# Designing a minibinder for a hemerythrin domain protein

How can a small protein hold a surface where acidic side chains and arginines lie beside exposed nonpolar ones? Charges that give up water need suitable partners, while nonpolar groups need a close fit. This is the problem posed by the hemerythrin HHE cation binding domain-containing protein from Propionibacteriales, here facing a 67-residue, three-helix minibinder. Every structure and outcome below is computed, and none is measured.

Target sequence: MCEYCGCRQVEPIAQLMDEHFALLDLGGAIRRALRDKGGGAATELLQEFRELLHRHVRLEERGVFAAMKAEGEFVDQVLELEQEHDDLEQALAELDLTDGNVVEVVDRLLAELSEHIDRENLGIFPVAVVSLGATGWEIVTRAHEEQQAAAS

Starting binder: MNIKIFLERRRRRRRRSKRERIKWLLDILIDLLEKYEDKDDDDGDSAKRVRIFVLIMFKKIIAKFFN

Structure prediction before any mutation:
Amino acid sequence: MCEYCGCRQVEPIAQLMDEHFALLDLGGAIRRALRDKGGGAATELLQEFRELLHRHVRLEERGVFAAMKAEGEFVDQVLELEQEHDDLEQALAELDLTDGNVVEVVDRLLAELSEHIDRENLGIFPVAVVSLGATGWEIVTRAHEEQQAAAS
Amino acid sequence: MNIKIFLERRRRRRRRSKRERIKWLLDILIDLLEKYEDKDDDDGDSAKRVRIFVLIMFKKIIAKFFN
Repeated sequence: MCEYCGCRQVEPIAQLMDEHFALLDLGGAIRRALRDKGGGAATELLQEFRELLHRHVRLEERGVFAAMKAEGEFVDQVLELEQEHDDLEQALAELDLTDGNVVEVVDRLLAELSEHIDRENLGIFPVAVVSLGATGWEIVTRAHEEQQAAAS
Repeated sequence: MNIKIFLERRRRRRRRSKRERIKWLLDILIDLLEKYEDKDDDDGDSAKRVRIFVLIMFKKIIAKFFN
């Protein structure tokens, strides 16, 4: 019997939650590199972060978010989260590691990301697990399969 | 890429307080309970499972913000 709080037992959701963990780990590594080493090591970490964030948010938007919108569930909350995806990606695209204020900017962005992740992990993902029907899960599965095929 | 414009836009964005973040999550749980209350008259198992789920999620939310 599937546990009611077991989002990690639903493979597409578990993947998204694992990607959240990887993003937060990369963010921490970027912050440490900026504080301790003056930014050189942070350049490669930031590139990895931007690439993972882009793939991650596109997957959410084409998969679980599209499924919830198609069923008409929690659409306002989903649209809010999608706007935050756009805002985060724009801020990261504009980020310049050579600016004197970069540590403050990165700290602010990572705090915003952490708050965004909390609302997905504790709100939208659990609700999707309980409430999506078969058609919704077909949308999710197709998005995850298509992304995996494009990566290979 | 003007860092001053970026910082000004971020300063204008109001960050949610802890209370507002909790409310955002609880509103979702309340809407879910309301959705399944009418279905309870036809199928008691569905609403019972949703109520149990909501209690579990409420405990997780409390643990996240008050631990």

Each variant carries replacements in the binder and is compared with the parent, the best design so far.

## 1. L7F+L32R

Is the L7F+L32R variant predicted to bind more strongly?

Result: No, it is predicted to be much weaker, and no reliable complex emerges. In the parent, L7 rests on target V105, and L32 grazes target F74, V127, V130 and S131. A charge beside that mostly nonpolar patch is a plausible cause, though L7F may contribute.

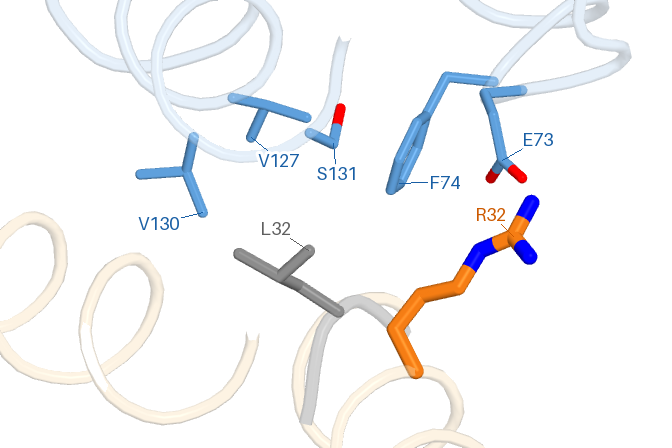
L32R overlaid on the parent's pose near target F74, V127 and V130, with the old side chain gray, the new one orange and target residues blue. Throughout, dashed lines are the polar contacts of just the one model drawn; the text follows the consensus of the predictions, so the two can differ.

## 2. F53T+M57W

How does F53T+M57W change modelled binding?

Result: It erodes it. F53 covers target P126 and V130, whereas the smaller threonine reaches only V130. W57 keeps methionine's contacts with target L122 and P126 and adds a hydrogen bond to the L122 backbone. Lost nonpolar cover or tryptophan's bulk could outweigh that bond.

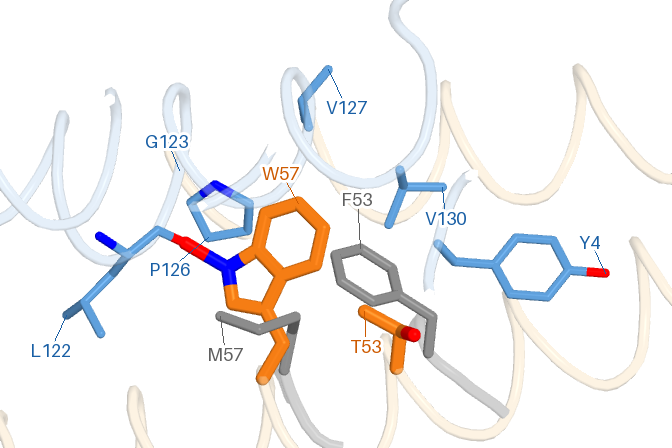
F53T and M57W beside target L122, P126 and V130.

## 3. L32F+R49L

Does L32F+R49L favour binding or disfavour it?

Result: Neither, the prediction suggests. F32 settles against target V130, which leucine only brushed, so this patch appears to accept a larger nonpolar group. Position 49 has no lasting target contact as either residue.

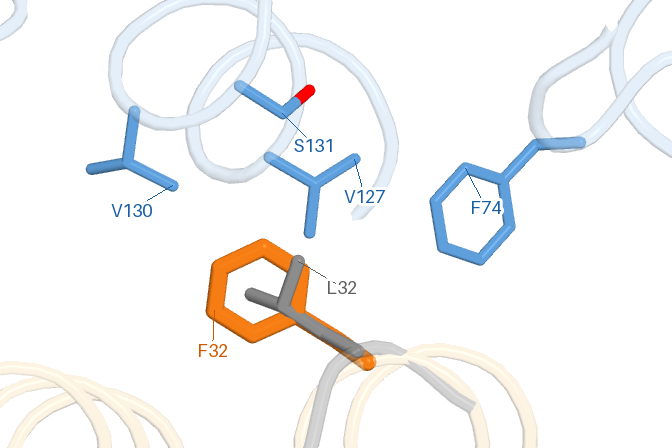
L32F near target F74, V127 and V130.

## 4. L7I+R9G

Does L7I+R9G reduce predicted binding?

Result: No, binding holds. I7 loses leucine's contact with target V105, and glycine removes R9's salt bridge to target E94. Both helix 1 contacts seem dispensable.

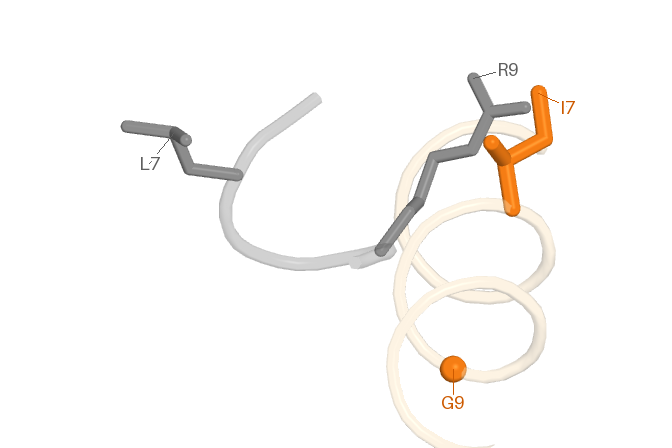
L7I and R9G, with the parent overlaid on the new pose and no target residue close enough to draw.

## 5. L7W+F53L

Is computed binding diminished in the L7W+F53L variant?

Result: No, it is undiminished. W7 extends beyond target V105 to A91, E94 and L95, without evident benefit. L53 retains target P126 and V130 and adds C5, suggesting that this position needs nonpolar cover more than a ring.

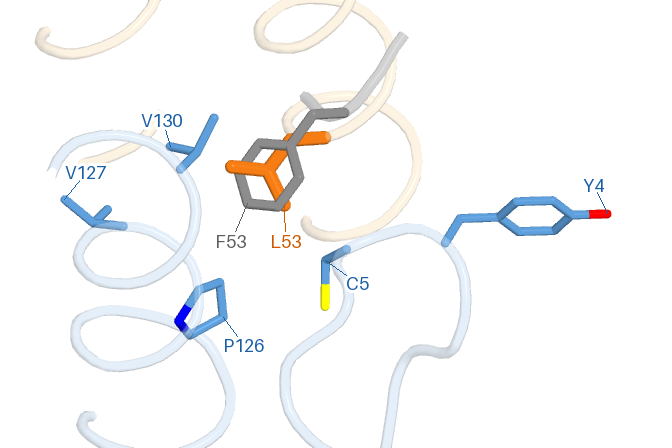
F53L beside target C5, P126 and V130.

## 6. I28L+K64H

Is the I28L+K64H variant worth pursuing for binding?

Result: Yes, it is predicted to bind better and becomes the parent. L28 keeps isoleucine's contacts with target F74, Q77, G123 and V127 and adds I124, perhaps because its branch lies farther from the backbone. H64 trades lysine's salt bridge to target D118 for a hydrogen bond and close packing, while staying against target L122. Binder L32 also settles onto target F74. Either replacement, or both, could explain the gain.

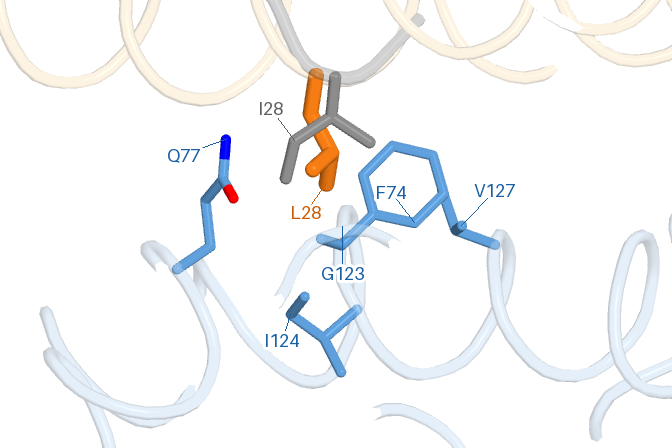
I28L among target F74, Q77, G123, I124 and V127.

## 7. E34Q+M57Q

Is the E34Q+M57Q variant a stronger binder?

Result: No, it is expected to bind about as well. In the new parent, M57 touches target C2, L122 and P126. Glutamine keeps P126 and hydrogen-bonds to the L122 backbone, possibly offsetting the lost packing. Position 34 stays out of steady contact.

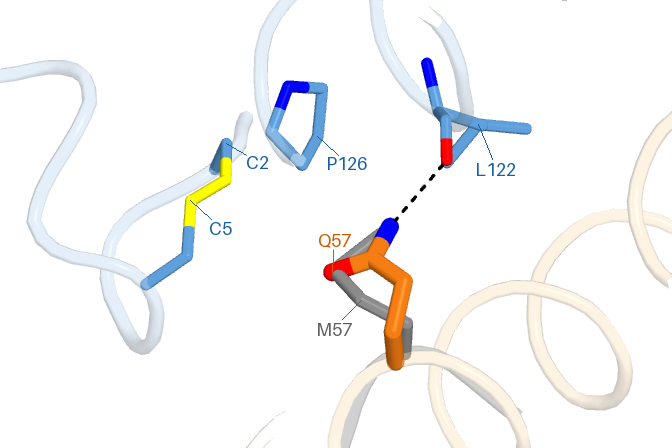
M57Q near target C2, L122 and P126.

## 8. M57L+K60M

What does M57L+K60M do to predicted binding?

Result: It leaves it essentially as is. L57 keeps target L122 and P126 but loses C2. M60 still touches target C2 but lacks lysine's hydrogen bond to the target M1 backbone, which therefore looks optional.

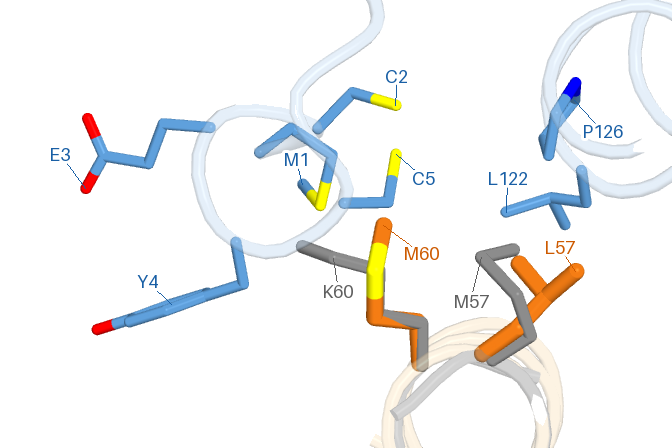
M57L and K60M near target M1, C2, L122 and P126.

## 9. L7V+R11E

Does L7V+R11E help or hinder modelled binding?

Result: Neither, it seems. V7 falls short of target V105, and E11 loses arginine's faint contacts with target N101, E104 and R108. Binder R10's salt bridge to target E112 also goes, further suggesting that helix 1's individual contacts matter little.

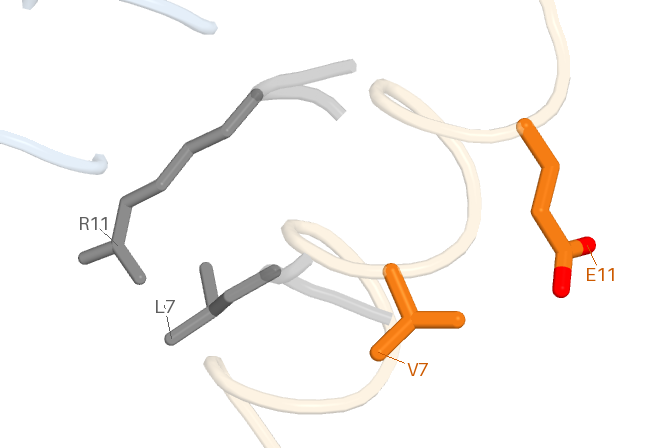
L7V and R11E, with the parent overlaid on the new pose and no target residue within drawing range.

## 10. M57Y+H64Y

Does M57Y+H64Y reduce computed binding?

Result: Yes, sharply. Y57 loses target C2 but keeps L122 and P126 and hydrogen-bonds to the L122 backbone. Y64 preserves histidine's contacts with target D118 and L122 and adds target M1. These contacts do not explain the drop, though two large rings may crowd the area.

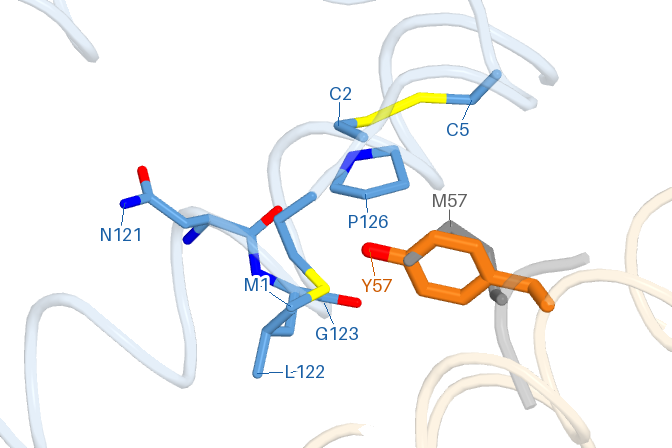
M57Y near target C2, L122 and P126.

## 11. R11Y+I61R

Is binding diminished in the R11Y+I61R variant?

Result: Yes, greatly in the prediction, which yields no dependable pose. The parent's R11 only skims target N101, E104 and R108, and I61 skims target L122. Since position 11 tolerates a charge reversal, suspicion falls on placing arginine beside that leucine, but tyrosine is not excluded.

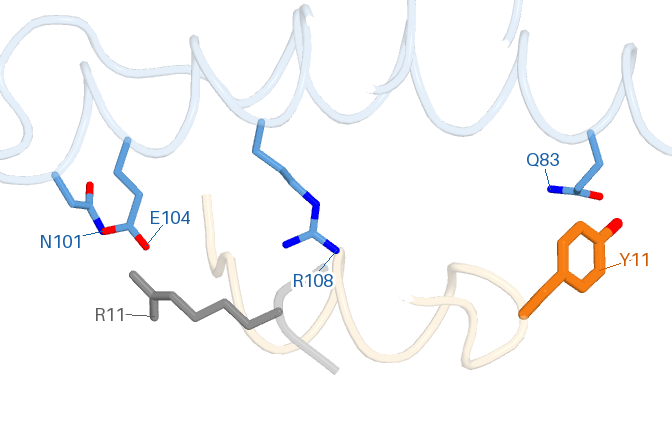
R11Y overlaid on the parent's pose near target N101, E104 and R108.

## 12. L7M+Y36F

Is the L7M+Y36F variant worth pursuing?

Result: Not for predicted binding, which is about unchanged. M7 touches target E104 as well as V105. Without tyrosine's hydroxyl, F36 still grazes target V130 but no longer S131, apparently a negligible loss.

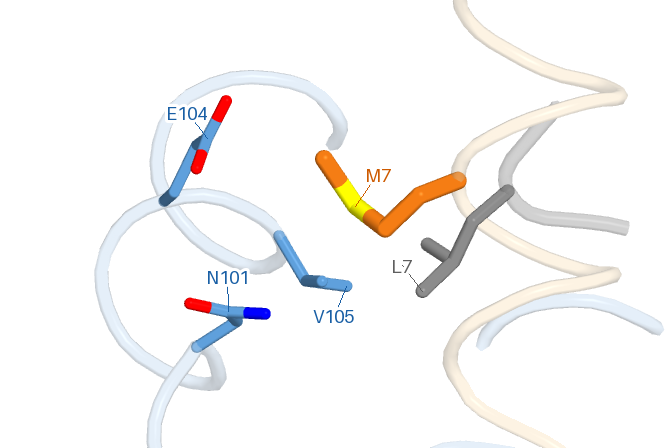
L7M beside target E104 and V105.

## 13. R10L+I52K

Is the R10L+I52K variant a tighter binder?

Result: No, modelled binding is similar. L10 gives up arginine's salt bridge to target E112 and its packing against target R108, L109 and E112. A backbone hydrogen bond with target R108 survives, so the side chain seems to add little. Neither I52 nor K52 steadily touches the target.

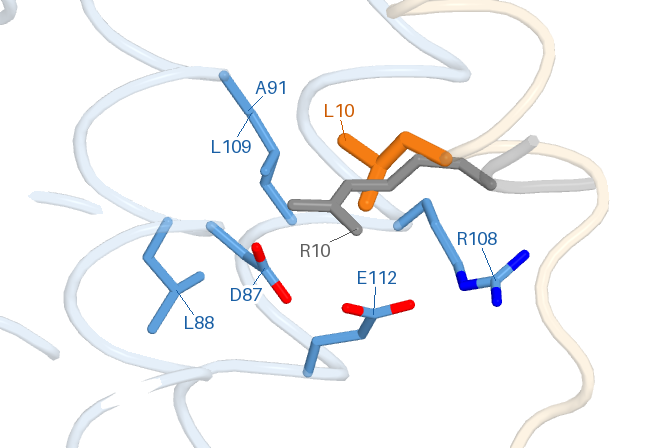
R10L near target R108, L109 and E112.

## 14. R13N+W24R

How does R13N+W24R affect predicted binding?

Result: It erodes it severely. N13 loses the parent's salt bridge to target E112. W24 lies against target Q77, R119 and I124 and hydrogen-bonds to E80. Arginine there forms salt bridges to target E80 and E115, but loses Q77 and I124 and brings positive charge close to R119. Those bridges probably cannot substitute for the broad indole ring, although R13N may share the blame.

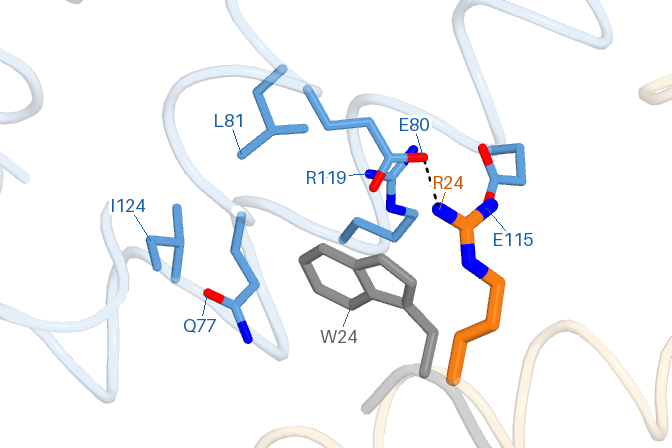
W24R among target Q77, E80, E115, R119 and I124.

## 15. L25A+K60D

Does L25A+K60D favour binding or disfavour it?

Result: It strongly disfavours it in the model. L25 sits against target R119 and L122, while alanine only brushes L122 and G123. D60 keeps target C2, adds Y4 and shifts the hydrogen bond from the target's M1 backbone to that of Y4. Binder L28 and L32 also lose contacts. Loosened helix 2 packing is a likely cause, but the new negative charge could matter too.

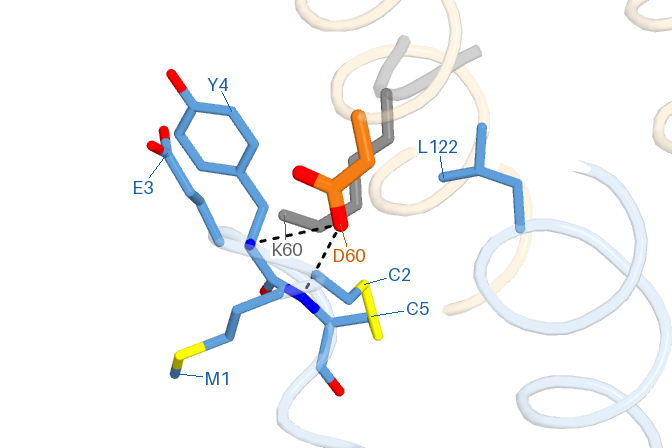
K60D near target M1, C2 and Y4.

## 16. L7E+R49S

Does L7E+R49S weaken predicted binding?

Result: No, it holds. E7 loses contact with target V105, and position 49 remains out of steady contact. Even a charge seems acceptable at position 7.

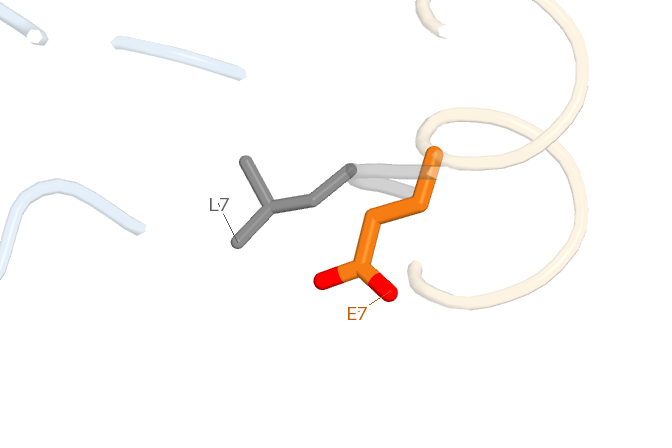
L7E, with the parent overlaid on the new pose and no target residue near enough to show.

## 17. R21V+L29H

Is binding diminished in the R21V+L29H variant?

Result: No, predicted binding is enhanced, and both replacements are kept. V21 packs against target E115 as arginine did, while removing a positive charge from the vicinity of target R119. L29 has no steady target contact, but histidine hydrogen-bonds to the target L122 backbone. Binder F65 also comes to rest on target D118. The new bond is a plausible contributor, though neither replacement is tested alone.

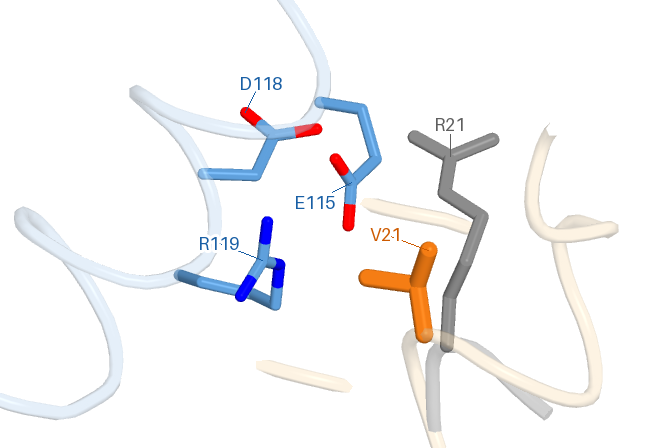
R21V near target E115, D118 and R119.

## What does this target want from a binder?

The best design carries R21V+I28L+L29H+K64H. It is predicted to bind better than the start, with a confidently modelled interface.

Final binder: MNIKIFLERRRRRRRRSKREVIKWLLDLHIDLLEKYEDKDDDDGDSAKRVRIFVLIMFKKIIAHFFN

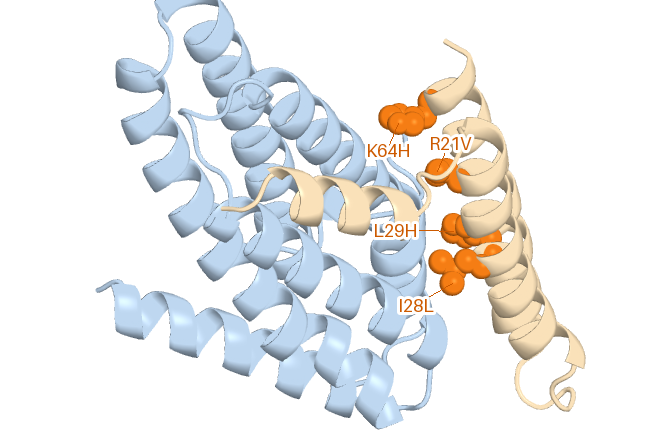
The final complex, with the target pale blue, the binder pale orange and R21V, I28L, L29H and K64H as orange spheres.

The predictions favour an interface carried by binder helices 2 and 3, covering the target's D118 to V130 stretch and F74. They favour tryptophan at binder position 24, leucine at 25 and 28, and sizeable nonpolar side chains at 32, 53 and 61. Position 57 accepts methionine, leucine or glutamine. Histidines at 29 and 64 supply hydrogen bonds to the target's L122 backbone and D118, and valine suffices at 21. Binder positions 7, 9, 10 and 49 look permissive.

The predictions argue against arginine at 24, 32 or 61, alanine at 25, threonine at 53 and large aromatics at 57. They also cast doubt on asparagine at 13, aspartate at 60 and tyrosine at 11 or 64. Because replacements come in pairs, each preference is an inference. Overall, the models favour adding polar bonds where the nonpolar packing stays intact.